Shaping a nanobody against an ABM domain protein

The surface this binder covers is a patch where strands, helices and loops meet, mixing hydrophobic side chains with charged ones. It belongs to an ABM domain-containing protein from Actinomycetota, and the binder is a nanobody with three variable loops, CDR1 to CDR3. Every structure and every verdict on binding here comes from computation, not measurement.

The target sequence, possibly one domain of the protein: MPEPREPAFVVSSEVHVEVDGADGLEGAFRDRLGAVDGWPGFRHLEVWRDVTRPGQYLMVSWWDAREDWVAYMRSDAHGRSHARMPDDPAPRAAGVRRWELVAE

The starting nanobody: QVQLVESGGGLVQAGGSLRLSCAASGSISIILSMGWYRQAPGKQRELVAAIEIGGKIKYADSVKGRFTISRDNAKNTVYLQMNSLKPGDTAVYYCNLQAIVGLVPFEYWGQGTQVTVSS

In silico complex, binder last:
Amino acid sequence: MPEPREPAFVVSSEVHVEVDGADGLEGAFRDRLGAVDGWPGFRHLEVWRDVTRPGQYLMVSWWDAREDWVAYMRSDAHGRSHARMPDDPAPRAAGVRRWELVAE
Amino acid sequence: QVQLVESGGGLVQAGGSLRLSCAASGSISIILSMGWYRQAPGKQRELVAAIEIGGKIKYADSVKGRFTISRDNAKNTVYLQMNSLKPGDTAVYYCNLQAIVGLVPFEYWGQGTQVTVSS
């Protein structure tokens, strides 16, 4: 058997658009799928459409280690504007989850 | 790093016009929505206008026919042309961007620009 590769660190992100924006989003995903290729520690990216919830998508990325994903996020995700609506909660990336392999 | 740069606010007489602009800079993979909200003192923030992915445009009922939103895709810049301004349009106007950055959806807000409409 080939030697097993170390388990990936996995990140998932939910993306929602209204139904009439779904085709635009899918086109944008297809145009951009290779943008992260070659980043240190990046393995693979997939985008999934929820078959029962129109406009709902899941982005899943596989990384060598958590540190590689954190480094990538720091390279792209910089200080948000500090101007906020006074009465609104801060926006959050509520659909971002991180995963470790426990069985295969 | 994503930043929003707003401009174009100020003081104007009722019936006058202003044009707001908001440019998004940084590494943005996909723009989901870009537009404007406003908040007057003692009032809740409300959507003014937005351009969604796929090209759909939304307006608040109170500004339809008077305000026009447009986008320059090459510059990641949205414009709000505000005509026939009324004292009730007085507010801080905030640029809003919903975008995918680094494989994650984020929401970004501008610092706000004051629009004051005198009678």
């Amino acid at each position: 058997m080939p030697e097993p590769r170390e388990p990936a660190f996995v990140v998932s992100s939910e993306v929602h658009v209204e139904v009439d924006g779904a085709d635009g989003l899918e086109g944008a995903f297809r145009d951009r799928l290779g943008a992260v290729d070659g980043w240190p520690g990046f393995r693979h990216l997939e985008v999934w459409r929820d078959v029962t919830r129109p406009g709902q998508y899941l982005m899943v990325s596989w990384w060598d280690a958590r540190e590689d994903w954190v480094a990538y996020m720091r390279s792209d995700a910089h200080g948000r504007s500090h101007a906020r609506m006074p009465d609104d909660p801060a926006p959050r990336a509520a659909g971002v989850r991180r995963w470790e392999l426990v069985a295969e | 790093q994503v930043q929003l740069v707003e401009s174009g606010g100020g003081l104007v007489q009722a019936g006058g016009s202003l044009r707001l602009s908001c440019a998004a800079s940084g590494s943005i993979s996909i723009i989901l929505s870009m537009g404007w909200y406003r908040q007057a003192p003692g009032k809740q923030r409300e959507l003014v206008a937005a351009i969604e992915i796929g090209g759909k445009i939304k307006y608040a009922d109170s500004v339809k026919g008077r305000f026009t939103i447009s986008r320059d895709n090459a510059k990641n810049t949205v414009y709000l042309q505000m005509n026939s301004l009324k004292p009730g349009d007085t507010a801080v106007y905030y640029c809003n961007l919903q975008a995918i950055v680094g494989l994650v959806p984020f929401e970004y807000w501008g610092q706000g620009t004051q629009v004051t409409v005198s009678s």

Residues are numbered sequentially along each chain, not by an antibody scheme. Changes are always in the binder, and each mutant is made from and compared with the working design, the best so far.

In CDR2, Ile53 rests against the target's Val17, Gly21, Gly24 and Leu25. How does the Ile53→Pro mutant compare? It is predicted to bind more weakly. Proline keeps only Val17, and the binder's Ile30 also loses the target's Leu25. The small, rigid ring probably cannot cover the same hydrophobic surface.

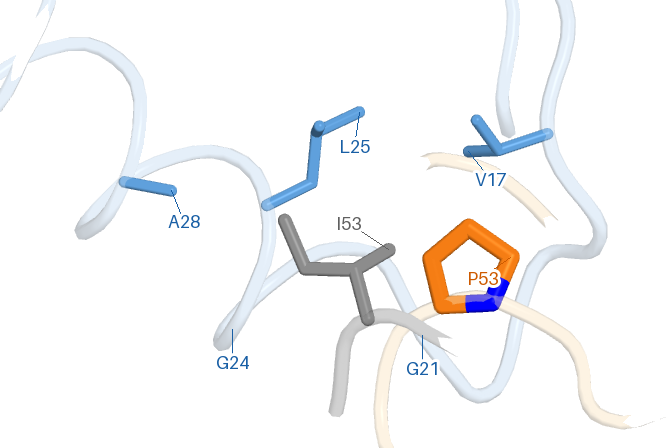
Ile53→Pro near the target's Val17, Gly21 and Leu25, with the old side chain gray, the new one orange and target residues blue. Each close-up shows one of several predicted models, with close polar atoms joined by dashes; only those that persist from model to model count as bonds in the text.

Ser29 in CDR1 hydrogen bonds through its backbone to the target's Arg32, while Lys56 in CDR2 lies against the target's Asp20. What happens with Ser29→Asn and Lys56→Ile? Predicted binding stays about level, so the working design stands. Both contacts survive, as might be expected of a backbone bond and of packing that needs no charge.

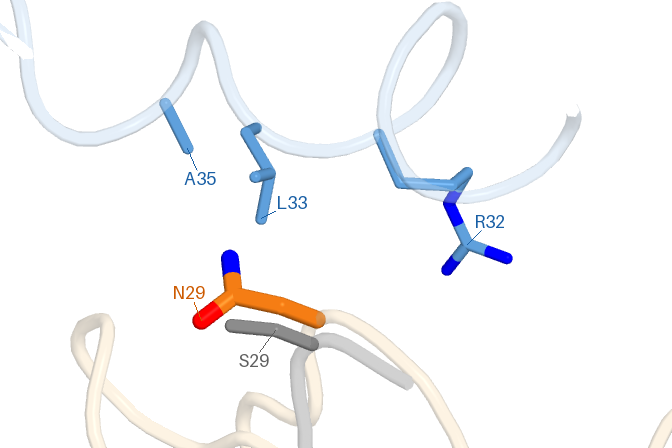
Ser29→Asn beside the target's Arg32, Leu33 and Ala35.

Ile30 in CDR1 touches the target's Leu25, Ala28 and Phe29, and Ile100 in CDR3 touches its Val15, Phe29 and Met59. Would binding suffer with Ile30→Arg and Ile100→Leu? Yes, severely, according to the prediction, and no reliable pose emerges. A charge among hydrophobic residues is a plausible cause, but leucine's different branching could also matter.

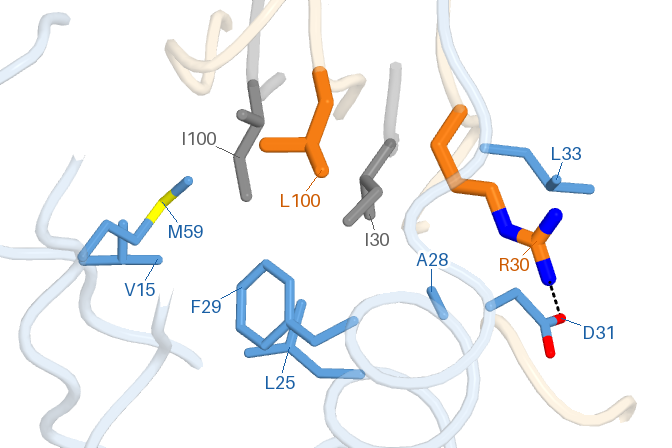
Ile30→Arg and Ile100→Leu with the target's Val15, Leu25, Phe29 and Met59.

Gly102 in CDR3 only grazes the target's Tyr72, Met73 and Asp76. What follows from Gly102→Asp? Probably weaker engagement. The aspartate lies against Tyr72 and bonds to it through its backbone, but the binder's Phe106 loses Met73. A negative charge near Asp76 may cost more than the new contacts repay.

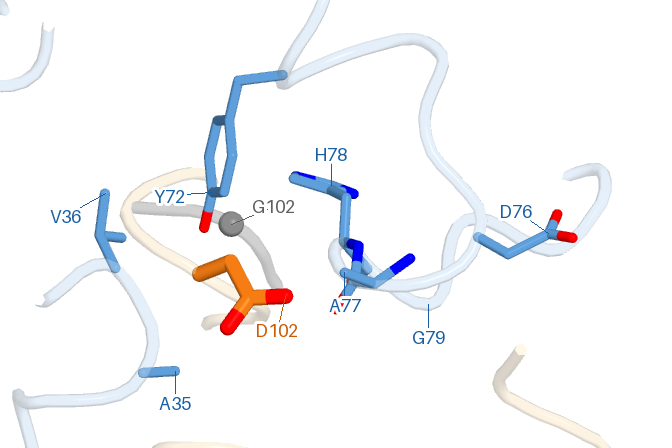
Gly102→Asp near the target's Tyr72 and Asp76.

Leu32 in CDR1 and Pro105 in CDR3 both touch the target's Val15. Do Leu32→Trp and Pro105→Tyr improve binding? No, they make predicted binding far worse and leave no trustworthy pose. Two large rings may crowd this spot, though either alone could be responsible.

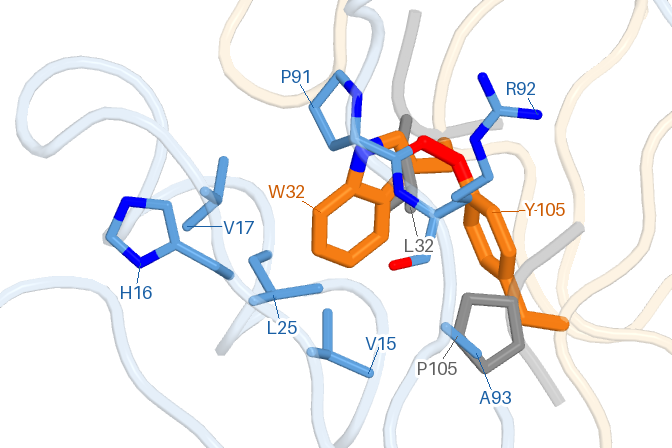
Leu32→Trp and Pro105→Tyr around the target's Val15, His16 and Val17.

Lys58 in CDR2 forms a salt bridge with the target's Glu18. How does Lys58→Gly fare? The mutant is modelled to bind less tightly. Glycine makes no lasting contact with the target, so the lost charge pair is the likely reason, perhaps along with a looser backbone.

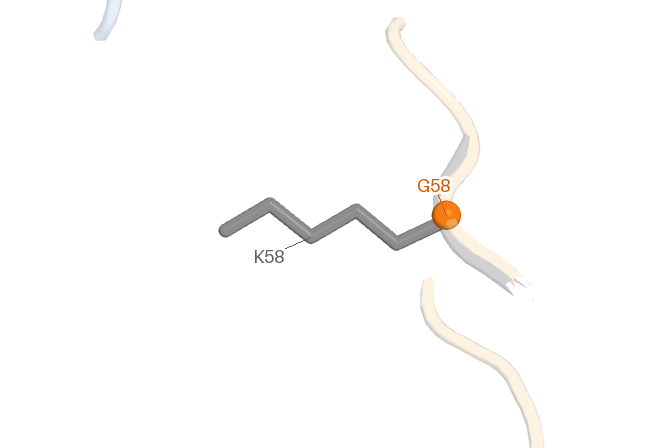
Lys58→Gly, with the old binder laid onto the new pose and no target residue close enough to draw.

Gly102 still sits at the fringe of the target's Tyr72, Met73 and Asp76. What happens to binding with Gly102→Arg? It likely goes up, and this mutant becomes the working design. Arginine lies along Tyr72 and Met73 and hydrogen bonds to the Met73 backbone, while the binder's Lys56 gains a salt bridge to the target's Glu18. Set beside the aspartate result, this suggests that a long, positive side chain suits the neighborhood of Asp76.

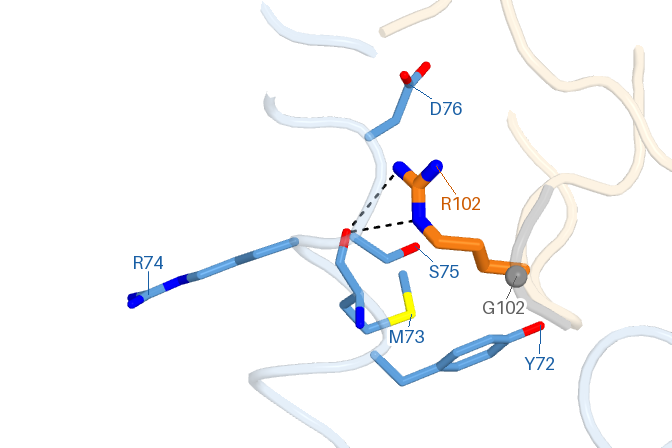
Gly102→Arg beside the target's Tyr72, Met73 and Asp76.

In CDR3, Leu103 nestles among the target's Val36, Leu45, Met59 and Tyr72, its backbone bonded to Ser13. Phe106 touches the target's Met73, Pro91 and Ala93. Would Leu103→Val and Phe106→Leu hurt? Yes, predicted binding falls steeply. Valine loses Met59 and Ser13, bonding through its backbone to Tyr72 instead. Leu106 keeps only Ala93, and the binder's Arg102 lets go of Met73. The smaller side chains probably leave this surface underfilled.

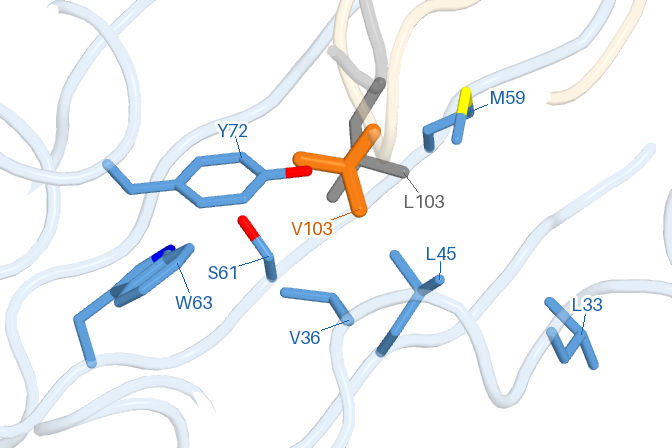
Leu103→Val among the target's Val36, Leu45, Met59 and Tyr72.

Glu52 in CDR2 has no regular partner on the target, and Pro105 touches the target's Val15. What is the consequence of Glu52→Trp with Pro105→Asp? Engagement is expected to strengthen, and both changes enter the working design. The binder shifts, with tryptophan resting on the target's Glu18 and Gly21. Aspartate keeps Val15 and adds a hydrogen bond to the His16 backbone, which proline cannot make. Either contact could explain the gain, as could removing a negative charge near Glu18.

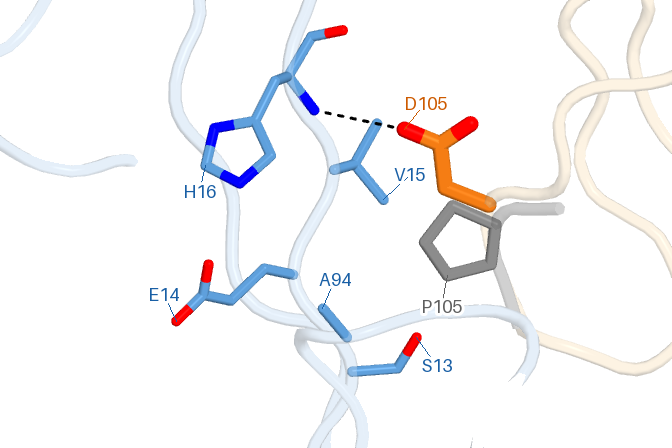
Pro105→Asp beside the target's Glu14, Val15 and His16.

Gly54 in CDR2 now shares a backbone hydrogen bond with the target's Asp23, and Arg102 holds the target's Tyr72 and Met73. Do Gly54→Glu and Arg102→Asp help? No, the prediction is far worse, with no dependable pose. Both put negative charge near target aspartates, which may repel it. Aspartate at 102 has already fared poorly alone, but the share due to Glu54 is unknown.

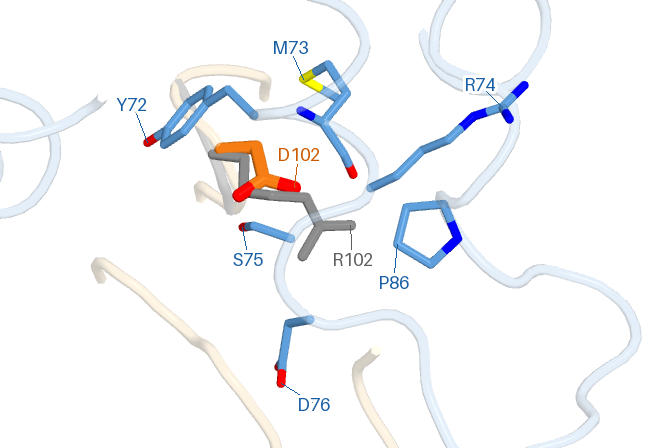
Arg102→Asp near the target's Tyr72, Met73 and Asp76, with the mutant laid onto the earlier design's pose.

With Gly54 bonded to the target's Asp23 and Leu103 in its hydrophobic pocket, how does a mutant carrying Gly54→Leu and Leu103→Trp compare? It is predicted to bind much more weakly. The pose moves, and Leu54 trades the Asp23 bond for contact with the target's Gly21 and Gly24. Tryptophan reaches the target's Phe29, Arg32, Leu33 and Val47 but gives up Ser13, Val36 and Tyr72. Extra bulk at either site may push the loops out of place.

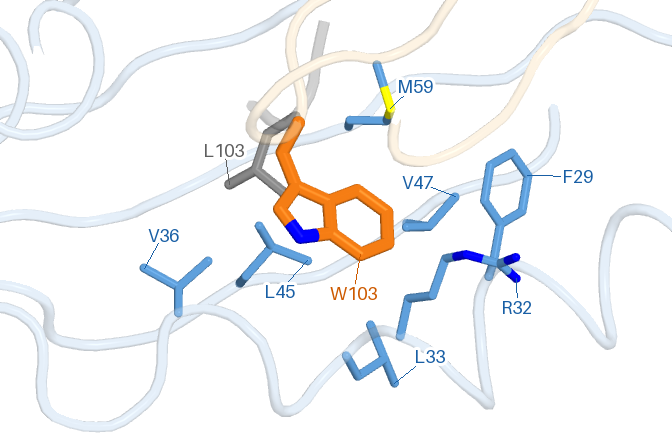
Leu103→Trp among the target's Phe29, Leu33, Leu45 and Met59.

Trp52 covers the target's Glu18 and Gly21, while Asp105 touches its Val15 and bonds to His16. What happens with Trp52→Tyr and Asp105→Leu? Binding likely goes down. The binder shifts, tyrosine finds no stable contact, and leucine keeps Val15 but cannot make the side-chain hydrogen bond. Both recently gained contacts vanish together, so their contributions remain entangled.

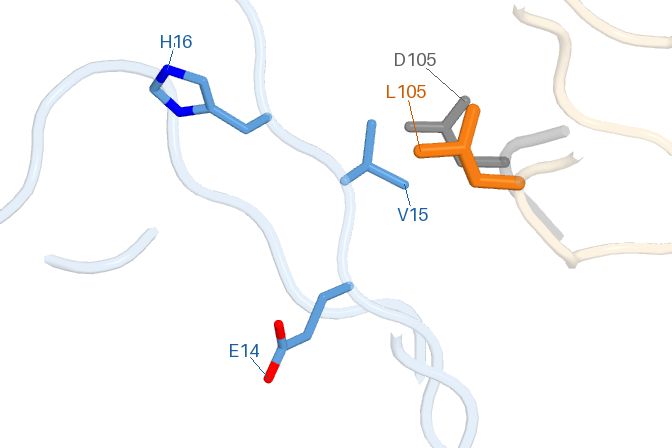
Asp105→Leu next to the target's Glu14, Val15 and His16.

Ile57 in CDR2 makes no consistent contact with the target. Would binding suffer with Ile57→Leu? No, it is expected to hold steady, and the change is not kept. Leucine also stays clear of the target, which probably explains the indifference. New contacts from CDR3 to the target's Pro91 and Arg92 bring no evident benefit.

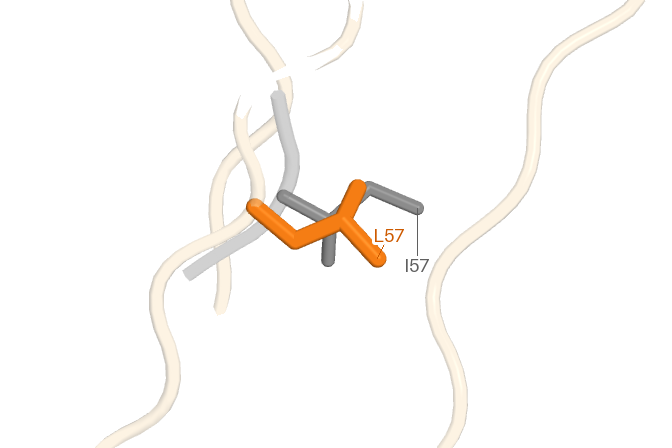
Ile57→Leu, with no target residue near enough to be drawn.

Gly54 still bonds to the target's Asp23, and Leu103 still sits among its Val36, Leu45, Met59 and Tyr72. What comes of Gly54→Tyr with Leu103→Met? Probably much weaker engagement. In a shifted pose, tyrosine lies on the target's Asp23, Gly24 and Leu25, with a bond to the Gly24 backbone replacing the one to Asp23. Methionine keeps Ser13 and reaches Phe42 and Trp63, but loses Leu45. Neighboring binder residues lose contacts too, suggesting that the new packing comes at the expense of the overall fit.

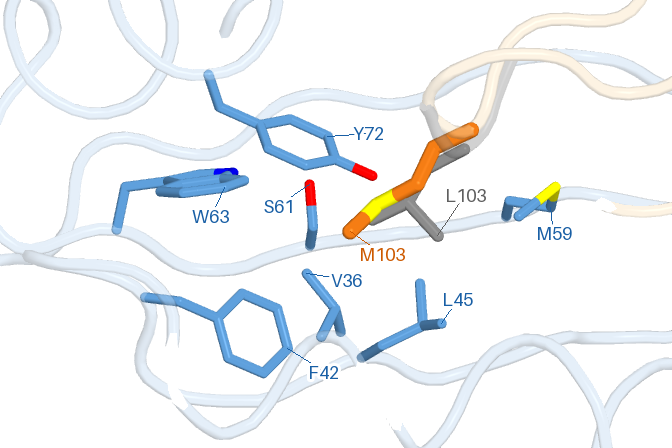
Leu103→Met among the target's Val36, Phe42, Met59, Trp63 and Tyr72.

Ile100 touches the target's Val15 and Met59, and Asp105 engages its Val15 and His16. Do Ile100→Asn and Asp105→Ser improve matters? No, modelled binding worsens. Both new residues merely brush the target, and the bonds to His16 from positions 105 and 98 disappear. Asparagine is probably too polar for this patch, and serine may be too short.

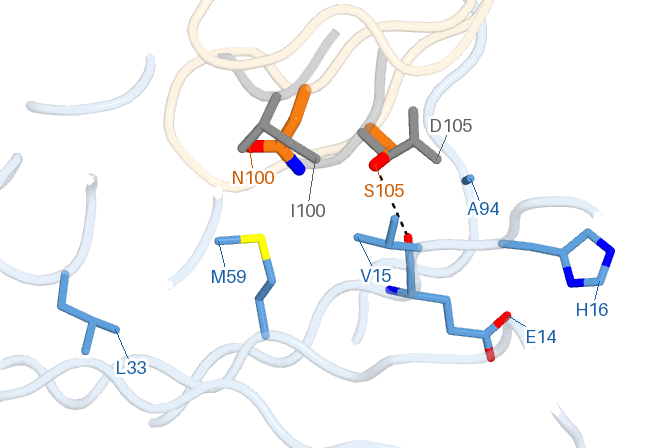
Ile100→Asn and Asp105→Ser near the target's Val15, His16 and Met59.

Ser33 in CDR1 has no steady hold on the target, while Phe106 lies against the target's Met73, Arg92 and Ala93. How does the mutant with Ser33→Arg and Phe106→Tyr compare? It is predicted to bind more tightly and becomes the working design. Arginine has no steady target contact either, and tyrosine now rests on the target's Pro91 instead. The contacts do not explain the gain, and neither change can be credited alone.

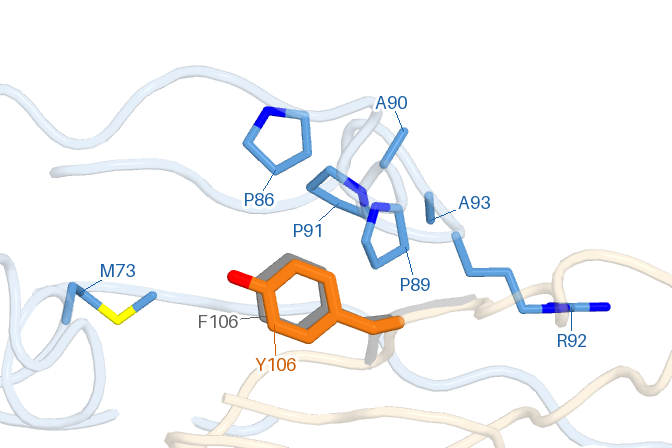
Phe106→Tyr near the target's Met73, Pro91, Arg92 and Ala93.

Leu103 occupies its pocket with a backbone bond to the target's Ser13, and Asp105 bonds to the target's His16. What happens with Leu103→Val and Asp105→His? Binding likely drops. Valine retains only the target's Val36 and Leu45. Histidine gains hydrogen bonds to Ser13, Glu14 and Ala94, but neither it nor the binder's Gln98 holds His16. The new bonds apparently cannot offset a poorly filled pocket and the loss of His16.

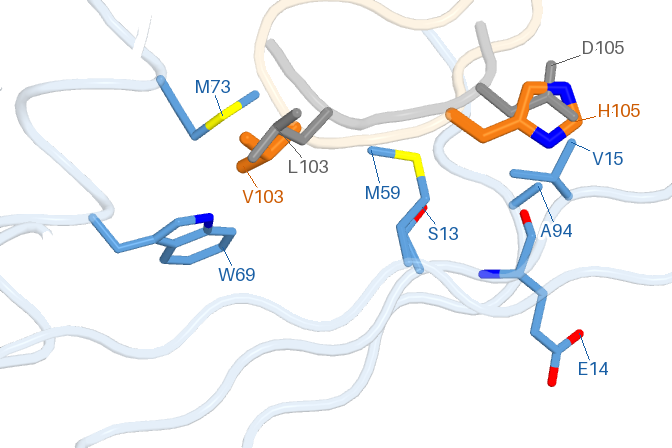
Leu103→Val and Asp105→His with the target's Ser13, Glu14, Val15, Met59 and Ala94.

In CDR3, Gln98 hydrogen bonds to the backbone of the target's His16, and Ile100 touches its Val15 and Met59. Would Gln98→Ala and Ile100→Ala harm binding? Yes, greatly, by the prediction, and no credible pose remains. Alanine can neither make that side-chain bond nor cover as much hydrophobic surface, so the loop probably loses two supports at once.

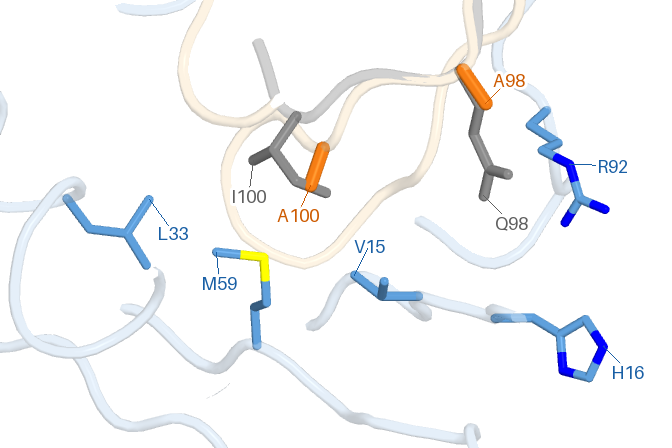
Gln98→Ala and Ile100→Ala near the target's Val15, His16 and Met59, with the mutant laid onto the earlier design's pose.

Ile53 now touches the target's Ala22 and Leu25, and Leu103 remains among its Val36, Leu45, Met59 and Tyr72. What follows from Ile53→Val and Leu103→Glu? Probably weaker engagement. Valine loses Ala22. Glutamate gains a salt bridge to the target's Arg32 and a hydrogen bond to Tyr72, but loses Val36. Burying a charge in a hydrophobic pocket may cost more than these bonds return, and the shorter valine may add to the loss.

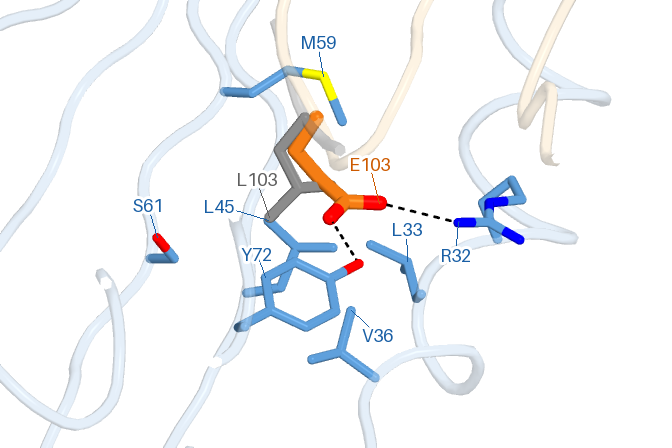
Leu103→Glu among the target's Arg32, Leu45, Met59 and Tyr72.

The best design overall carries Ser33→Arg, Glu52→Trp, Gly102→Arg, Pro105→Asp and Phe106→Tyr. It is predicted to bind far better than the starting nanobody, with a confidently modelled interface.

Its sequence is: QVQLVESGGGLVQAGGSLRLSCAASGSISIILRMGWYRQAPGKQRELVAAIWIGGKIKYADSVKGRFTISRDNAKNTVYLQMNSLKPGDTAVYYCNLQAIVRLVDYEYWGQGTQVTVSS

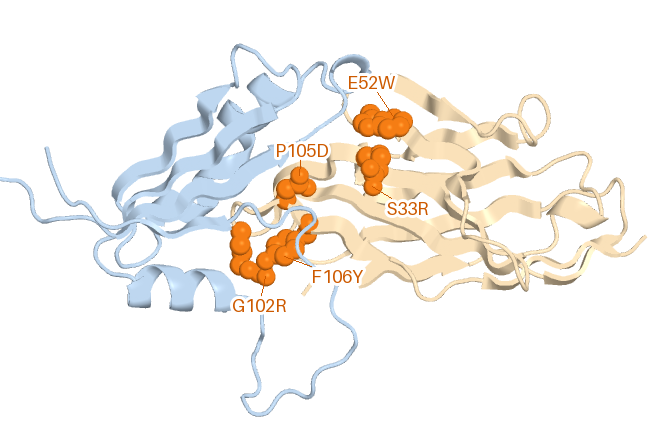
The whole final complex, with the target pale blue, the binder pale orange and the side chains that differ from the start as orange spheres.

What the predictions favor is a close-fitting hydrophobic center. The binder's Leu103 fills the pocket formed by the target's Val36, Leu45, Met59 and Tyr72, while Ile100 covers Val15 and Met59. Ile30 and Ile53 lie along the target's helix and loop from Ala22 to Leu33. Every mutant altering these positions is predicted to be worse, although only position 53 is tested alone.

Around that center, the predictions favor well-placed polar groups. The binder's Gln98 and Asp105 bond to the target's His16 backbone. Arginine at 102, the one gain traceable to a single change, lies on the target's Tyr72 and Met73 and pairs with Asp76 in the final model. CDR2 does well with tryptophan at 52, glycine at 54 and lysine at 58. Its Lys56 meets the target's Glu18 and Asp20, though an early mutant tolerates isoleucine there. Arg33 and Tyr106 belong to the best design, for unclear reasons.

The predictions argue against negative charge at 102 and proline at 53 and, less certainly, against side chains at 54, paired bulky rings near the target's Val15, and shrinking, enlarging or charging the hydrophobic anchors. New contacts are no guarantee of better predicted binding when they displace these.